Scientist: The target is the 3-deoxy-D-manno-octulosonate 8-phosphate phosphatase KdsC.

Target sequence: MQNRIEKAKKIKLLILDVDGVLTDAKLYFDEQGKEYKAFNVRDGLGIKLLQKAGIEVAVISGRASKPVELRMEMLGIKLVYLGQLDKGEAFKDIIAKVGCTADQAAHVGDDLIDLPVLIQVGLAIAVQDASEFILPYVDWQTHLTGGHGAVREVCDFILQAQGKMDGLVESFKKI

Starting nanobody, numbered sequentially along its chain: QVQLVESGGGLVQPGRSLRLSCAASGYDISDLFVAWYRQAPGKQRELVASITSSGRTRYADSVKGRFTISRDNGKNTVYLQMNSLKPEDTAVYYCNVPRYKYWGQGTQVTVSS

Predicted complex (target, then binder):
């Protein structure tokens, strides 16, 4: 716990996988082959709070998907890397654009394709229902599953570790 | 500097028990995945047991039901309780934190009559 808090204090960038992290890893199609995705609105607020606190949010996905593009636009996420088979190269580009070090980045992943990013970041995180084969390489496994608040749990933890959550709560109490 | 120090090995008769300890210093391992490996002479190092930050455990089939991994985060220590020991369990036992590639120096366990 203390190590996790110390690492979270340094974070200037949160990088998220989509499928299995922002979603529950299910693919939904209609009979015309149009893809649907379900996103968690509580994750959405957590992301907006991080951005308000000055923490950059980025997305790397191995899939290209119109629902993901629309969701990222809604959330104001500018660093969106879709269709990335080599997530490690995307990570290097993201930290260069943000101007931070790898130790100042956190990543939430759920499966083997996330390992190239997980092994480089300062705070490596797996969702509760992640592949067991990535667990040796993370600092933290969330209590909540992908698409069911795991990202919100991470957002809240980072804000608390940085001492920013109390001020956010007070701002929402104002009438 | 981070150190992992294994202890509790020794020479025991078949059917007996030992408890191995992996004490960490210089870094708090309480939130980390920790594994026990063993290496018998002339064999590859093999995974024996692992424990996640949440306390979920896994075991090699050859030790399941006989070995138990646990942790005491107050002592920054991970344990391997080894019951019903067999000659095939003879090996050097190592603890490991893969996230940061920490390894101990190992402790010898010898099971023979």
């Amino acid at each position: 716990m203390q190590n996790r808090i110390e690492k979270a204090k340094k974070i200037k960038l949160l990088i998220l996988d989509v499928d299995g992290v922002l979603t529950d890893a299910k693919l939904y199609f209609d009979e015309q082959g149009k893809e649907y995705k379900a996103f968690n609105v509580r994750d959405g607020l957590g992301i907006k709070l991080l951005q308000k606190a000055g923490i950059e949010v980025a997305v790397i996905s191995g899939r290209a998907s119109k629902p993901v593009e629309l969701r990222m636009e809604m959330l104001g996420i500018k660093l969106v890397y879709l269709g990335q088979l080599d997530k490690g190269e995307a990570f290097k580009d993201i930290i260069a654009k943000v101007g931070c070090t790898a130790d100042q980045a956190a990543h939430v992943g759920d499966d083997l394709i996330d390992l190239p990013v997980l092994i480089q970041v300062g705070l490596a995180i797996a969702v509760q229902d992640a592949s067991e084969f990535i667990l040796p390489y993370v600092d933290w496994q969330t209590h909540l599953t992908g698409g069911h608040g795991a990202v919100r749990e991470v957002c809240d933890f980072i804000l608390q570790a940085q001492g920013k959550m109390d001020g956010l709560v007070e701002s929402f109490k104002k009438i | 500097q981070v150190q992992l120090v294994e202890s509790g090995g020794g020479l025991v008769q078949p059917g007996r028990s030992l408890r191995l300890s992996c004490a960490a210093s210089g870094y708090d391992i309480s939130d980390l995945f920790v594994a026990w490996y063993r290496q018998a002479p002339g064999k590859q190092r093999e995974l024996v047991a692992s424990i996640t930050s949440s306390g979920r455990t896994r075991y090699a089939d050859s030790v399941k039901g006989r070995f138990t991994i646990s942790r005491d985060n107050g002592k920054n220590t991970v344990y391997l309780q080894m019951n019903s020991l067999k000659p095939e369990d003879t090996a050097v036992y190592y603890c490991n934190v893969p996230r940061y590639k920490y390894w101990g120096q190992g402790t010898q366990v010898t099971v023979s009559s």

Colleague: All structures and outcomes here are expectations from a structure prediction model, not measurements, and real binding may differ.

Scientist: What does L32N+F33V do in the binder's CDR1?

Colleague: Predicted binding is weaker, so the starting design remains the current lead. L32 rests against target D139, whereas N32 hydrogen bonds to D139 and the backbone of target V138. V33, like F33, contacts target L135 and P136, but may cover this nonpolar patch less well. Binder R58 also loses its salt bridge to target E132. The new hydrogen bonds apparently do not compensate.

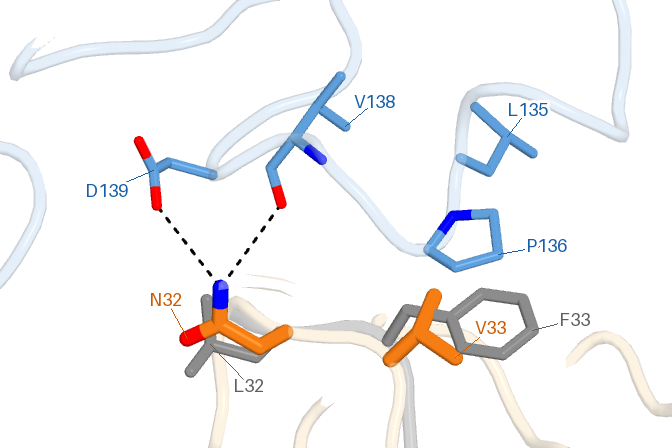
L32N+F33V beside target L135, P136, V138 and D139, with old side chains gray, new ones orange and target residues blue. The close-ups each come from a single predicted structure, whose polar contacts are dashed; the text goes by what most predictions agree on, which may be fewer bonds.

Scientist: How about S30I+R99V?

Colleague: That mutant is expected to bind far more weakly, and it cannot be placed reliably on the target. S30 only grazes target M1, but R99 in CDR3 forms a salt bridge with target D139, hydrogen bonds to the target backbone at L118, V121 and P136, and lies against Y137 and V138. Valine has neither arginine's reach nor its charge, making R99V the likelier cause.

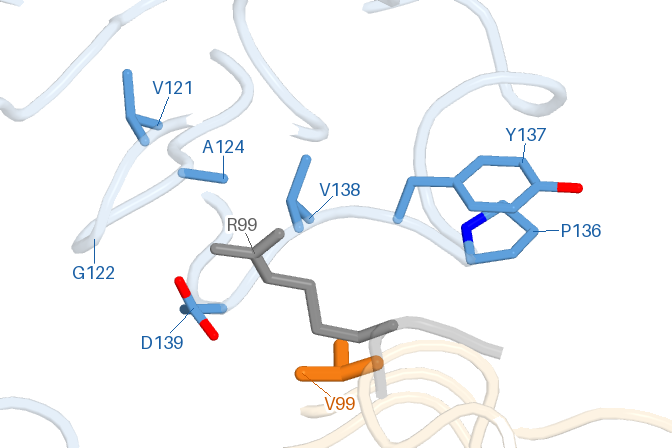
R99V overlaid on the earlier design's pose, near target V121, P136, Y137 and D139.

Scientist: And Y27T+D28L in CDR1?

Colleague: Predicted binding is essentially unchanged. T27 hydrogen bonds to target N3, which Y27 simply leans on. L28 keeps the bond from its own backbone to N3 and adds contact with target M1 and Q2. These additions bring no clear benefit, and neither substitution is kept.

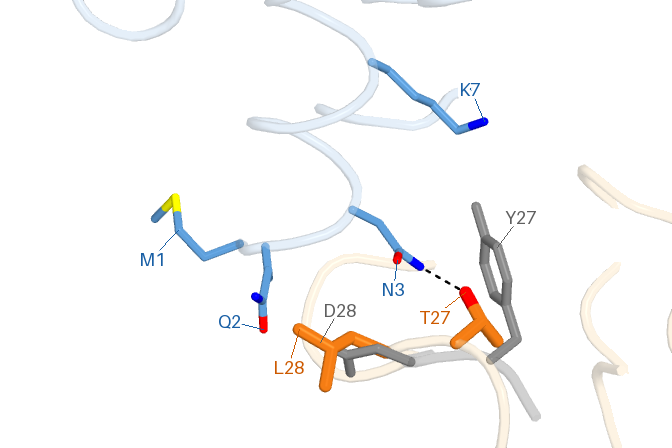
Y27T+D28L with target M1, Q2, N3 and K7.

Scientist: What happens with Y27H+S54T?

Colleague: Predicted binding is stronger, and this mutant becomes the current lead. The smaller, polar ring of H27 hydrogen bonds to target N3. In CDR2, S54 has no steady partner, while T54, with its extra methyl group, meets target Q141. Binder D28 trades its backbone bond to N3 for contact with target Q2 and a bond to that residue's backbone, and binder Y100 loses its hydrogen bond to target K7. Either substitution, or both, could supply the gain.

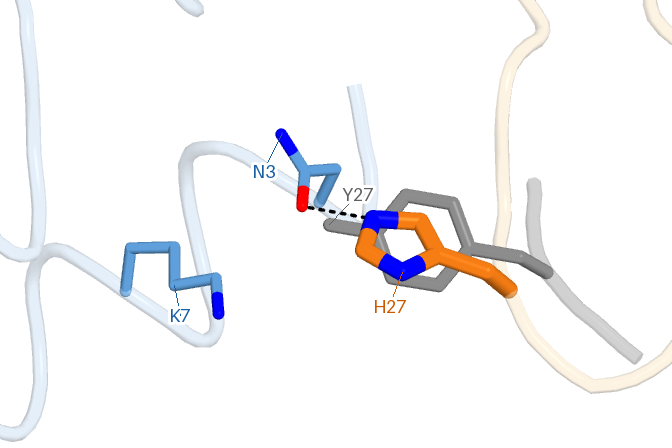
Y27H next to target N3 and K7.

Scientist: On that background, what about F33Y+P98V?

Colleague: The pair weakens predicted binding and is dropped. Y33 still sits on target L135 and P136, and V98 in CDR3 keeps proline's contacts with target P136 and Y137, although binder R99 no longer nestles against target D139. The contacts explain little here. Proline may help hold CDR3 in shape, or the added hydroxyl may suit the nonpolar patch poorly.

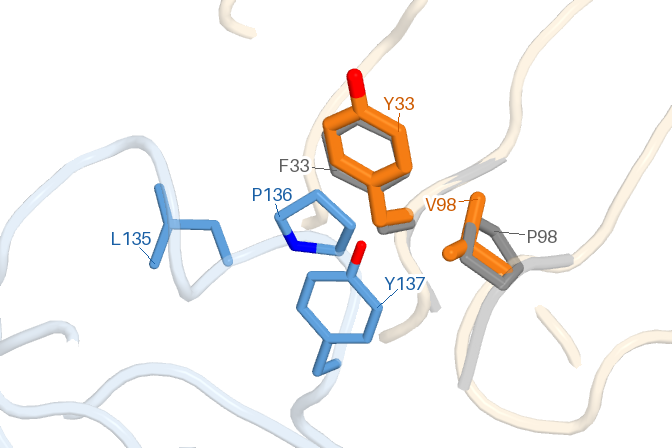
F33Y+P98V against target L135, P136 and Y137.

Scientist: How does F33T+R56T fare?

Colleague: Modelled binding is much weaker. T33 hydrogen bonds to the backbone of target L135 and still touches P136, but gives up phenylalanine's packing against L135. In CDR2, T56 loses only the faint contact R56 has with target E132 and L135. Binder L32 and D28 also come away from target D139 and Q2, respectively. Losing the aromatic ring is plausibly the larger cost.

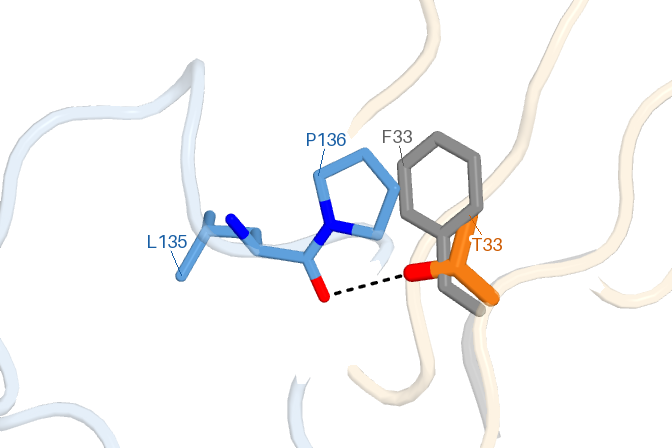
F33T beside target L135 and P136.

Scientist: What comes of R56M+R99G?

Colleague: Far weaker binding is predicted, with no dependable arrangement of the complex. R56 is peripheral, whereas glycine at binder position 99 removes the whole side chain that reaches target L118, V121 and D139. Together with the R99V mutant, this suggests that the arginine is an anchor.

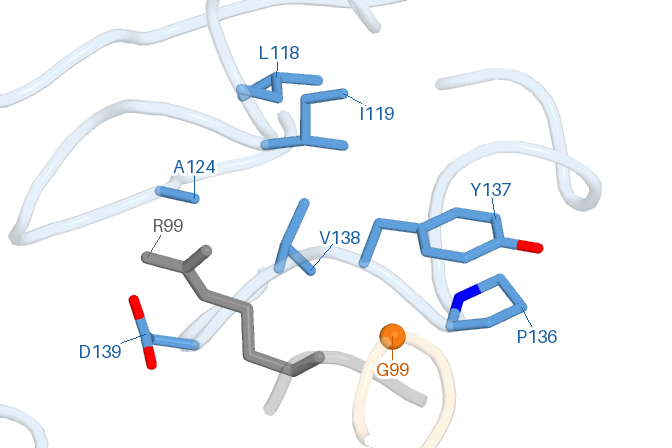
R99G superimposed on the earlier design's pose, among target L118, P136, Y137 and D139.

Scientist: And P98N+Y100F, both in CDR3?

Colleague: Predicted binding becomes much weaker, and the binder's position is too uncertain to read new contacts. In the current lead, P98 lies against target P136 and Y137, while Y100 rests on target K7 and hydrogen bonds to D139. Asparagine is more polar and flexible than proline, and phenylalanine lacks tyrosine's hydroxyl, so either could be responsible.

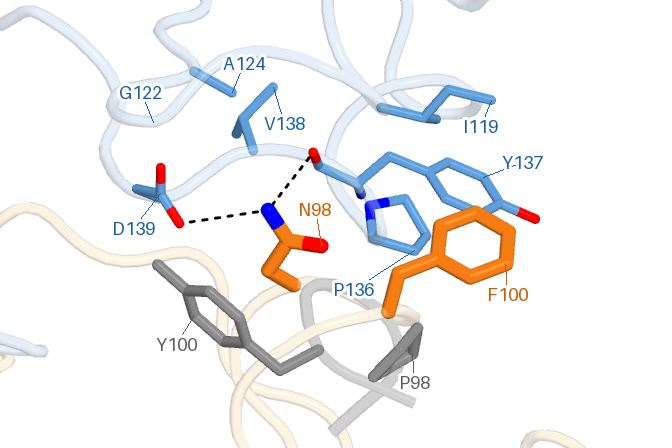
P98N+Y100F near target P136, Y137, V138 and D139.

Scientist: What about S53R+Y100R?

Colleague: This mutant is also predicted to bind far more weakly, without a trustworthy placement. S53 in CDR2 only brushes target Q141, and a long arginine may be hard to accommodate there. R100 could in principle pair with target D139, but it would replace an aromatic ring with positive charge near target K7, which may repel it.

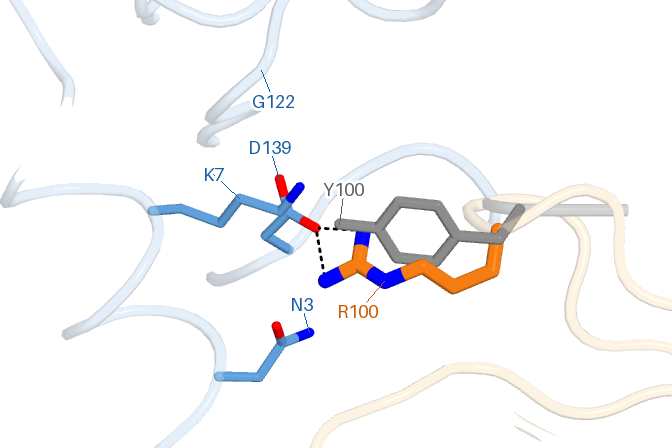
Y100R with target N3, K7, G122 and D139.

Scientist: What is the effect of D31N+L32P in CDR1?

Colleague: It greatly weakens expected binding. N31 retains aspartate's contact with target M1, including the bond to its backbone, and adds a hydrogen bond to target R4. P32, however, hardly reaches target D139, where leucine fits closely, and binder R99 ends up near the like charge of target K7. Proline may distort the loop, though removing the charge at position 31 could also matter.

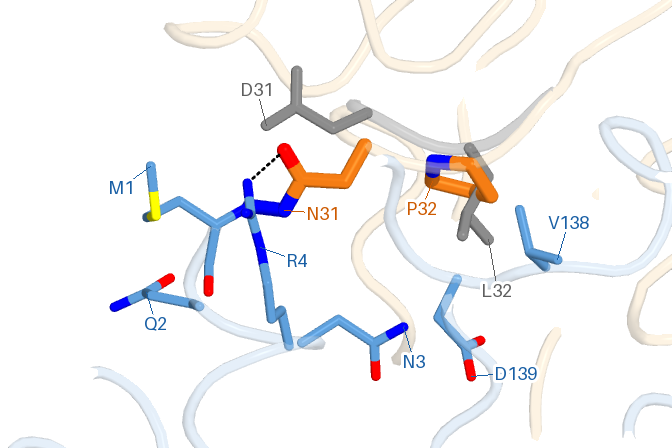
D31N+L32P beside target M1, R4, V138 and D139.

Scientist: And T54Q+R58K in CDR2?

Colleague: Modelled binding stays about level, so the current lead is retained. Q54 keeps the contact with target Q141 and adds hydrogen bonds to the target backbone at Q141 and T142. K58 preserves the salt bridge to target E132, suggesting that either positive side chain can serve. The extra hydrogen bonds may merely replace ones made with water.

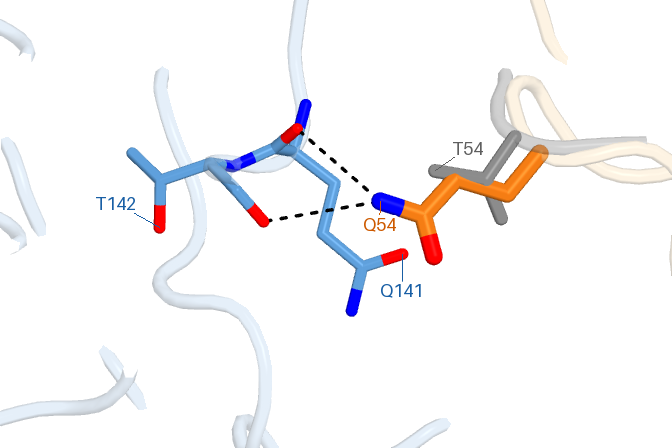
T54Q next to target Q141 and T142.

Scientist: How does H27Y+F33V compare?

Colleague: Its predicted binding is far weaker than the current lead's. Restoring tyrosine removes the H27 hydrogen bond to target N3 and leaves only glancing contacts. Binder D28 loses its hold on target Q2, and binder Y100 stops resting on target K7. V33 still meets target L135 and P136, but with a smaller side chain. Both substitutions may contribute.

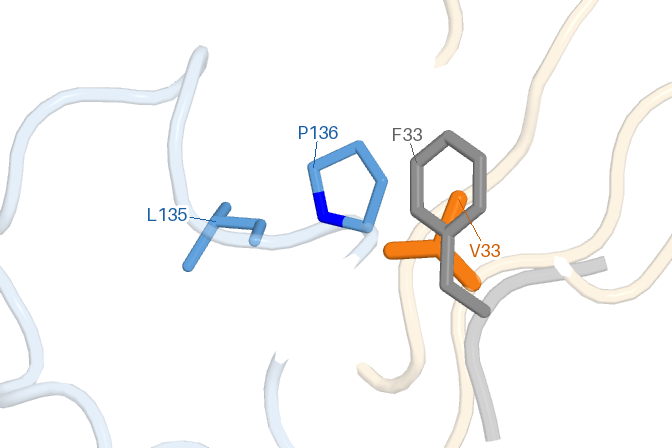
F33V against target L135 and P136.

Scientist: What does F33I+T54R give?

Colleague: Much weaker computed binding, and no reliable picture of the new contacts. Isoleucine is hydrophobic, but its branched shape may not reproduce the flat ring of F33 on target L135 and P136. Arginine also brings bulk and charge where T54 meets target Q141, so the cause is unresolved.

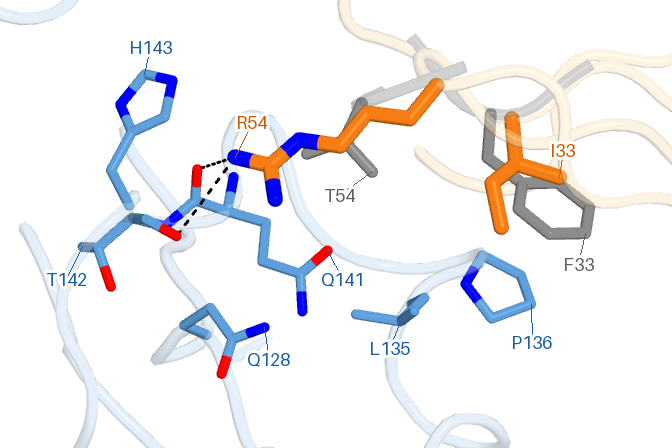
F33I+T54R near target L135, P136, Q141 and H143.

Scientist: And D31P+F33L?

Colleague: Binding is again predicted to be far weaker, and the binder has no settled position. D31 hydrogen bonds to the backbone of target M1, which a proline side chain cannot do, and proline also constrains the loop. Leucine keeps position 33 nonpolar but removes the ring from target L135 and P136. Either loss could account for the result.

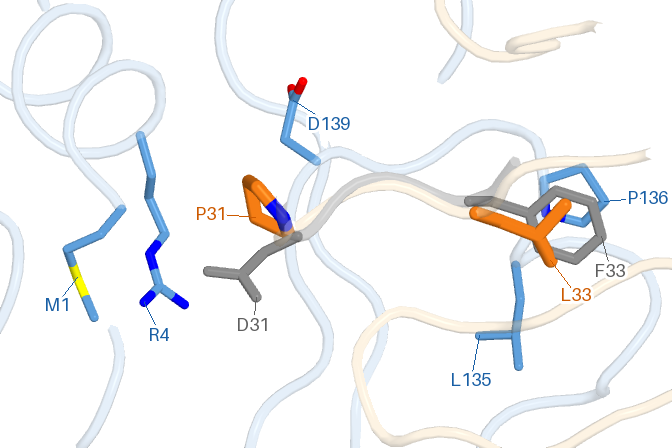
D31P+F33L with target M1, R4, L135 and P136.

Scientist: What happens with D28P+Y100K?

Colleague: Expected binding weakens sharply, leaving the geometry of the complex uncertain. Proline removes the D28 carboxylate, which suits the backbone of target Q2 and N3 at the start of a helix. Lysine takes away the ring and hydroxyl that Y100 presents to target K7 and D139, and like arginine it may be repelled by K7.

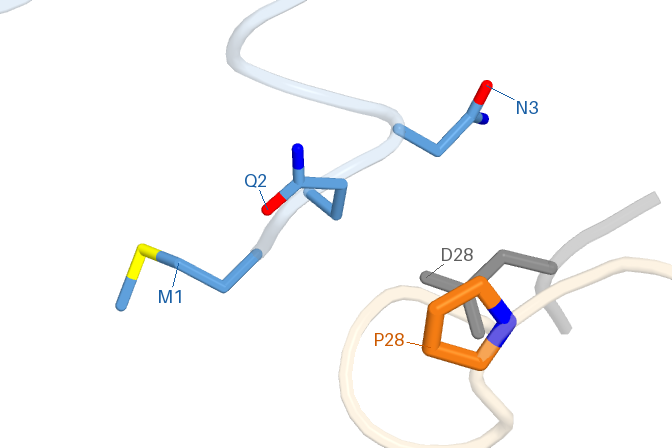
D28P beside target M1, Q2 and N3.

Scientist: How about D28Q+P98V?

Colleague: The prediction is for much weaker binding. Q28 bonds to target N3 through its own backbone, but loses aspartate's bonds to the target backbone at Q2 and N3. V98 still contacts target P136 and Y137. Since the earlier mutant containing D28L holds level, albeit on the starting design, and both mutants containing P98V do worse, losing proline may be part of the cost.

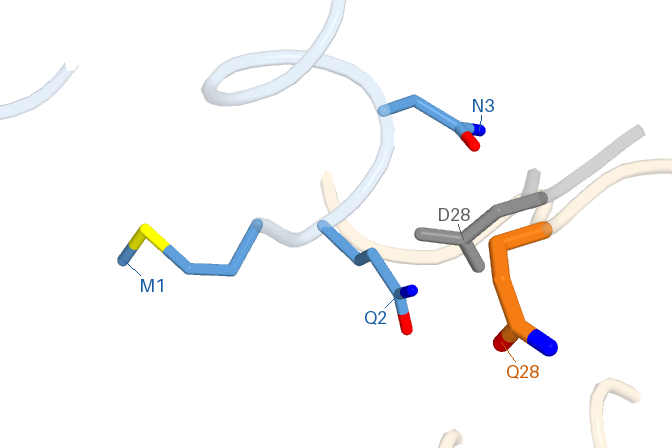
D28Q near target M1, Q2 and N3.

Scientist: What does D31E+R56K do?

Colleague: It makes predicted binding stronger, and both substitutions join the current lead. E31 gives up aspartate's hydrogen bond to the backbone of target M1, but lies against M1 and R4 and forms a salt bridge with R4. D31 has that bridge in the starting design but not after Y27H+S54T, so the longer glutamate may reach it more easily. K56 has no steady contact, where R56 skims target E132 and L135. The contacts point to D31E, though no mutant isolates it.

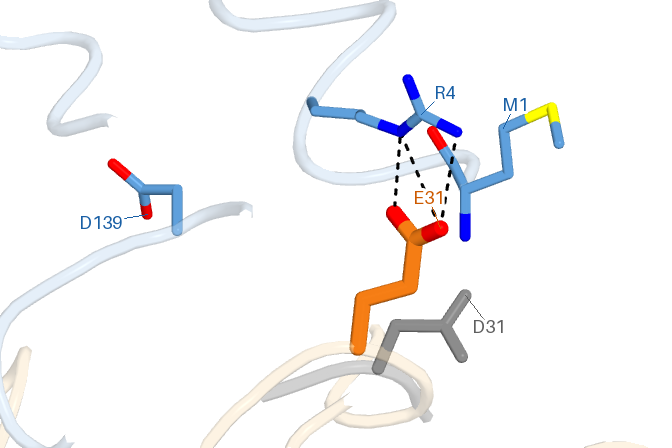
D31E with target M1, R4 and D139.

Scientist: Which design is best overall?

Colleague: The one carrying Y27H+D31E+S54T+R56K. Its predicted binding is far stronger than the starting design's, and its interface is modelled with confidence.

Final sequence: QVQLVESGGGLVQPGRSLRLSCAASGHDISELFVAWYRQAPGKQRELVASITSTGKTRYADSVKGRFTISRDNGKNTVYLQMNSLKPEDTAVYYCNVPRYKYWGQGTQVTVSS

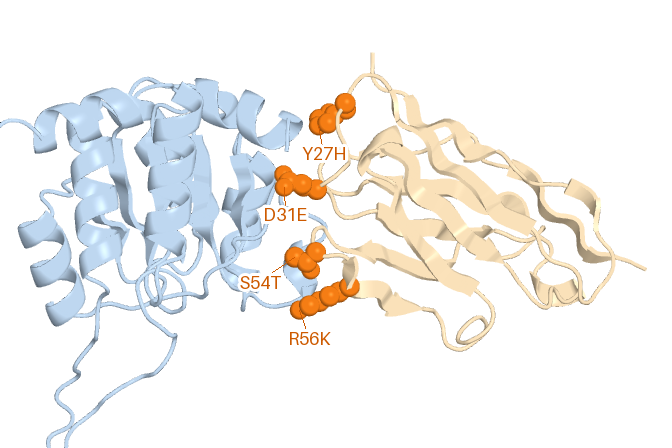
The whole final complex, with the target pale blue, the binder pale orange and the side chains that differ from the start as orange spheres.

Scientist: So what does this target want from a binder?

Colleague: The predictions favor a CDR3 built around R99, whose long, positive side chain reaches target D139 and the target backbone at L118 and V121. On either side, they favor a rigid P98 against target P136 and Y137, and Y100 offering a ring to target K7 and a hydroxyl to D139. Binder F33 covers target L135 and P136, with binder L32 resting on target D139.

Around the target's N-terminus, they favor polar and acidic CDR1 residues: H27 for target N3, D28 for the backbone of target M1 through N3, and E31 for target R4. CDR2 appears more tolerant, accepting arginine or lysine at position 58 opposite target E132, and threonine or glutamine at 54 beside target Q141.

The predictions argue against replacing binder F33, P98, R99 or Y100, and against proline at 28, 31 or 32, although these are inferences from paired substitutions. Extra hydrogen bonds do not reliably strengthen predicted binding, and the favored designs adjust the edges of the interface while keeping that core intact.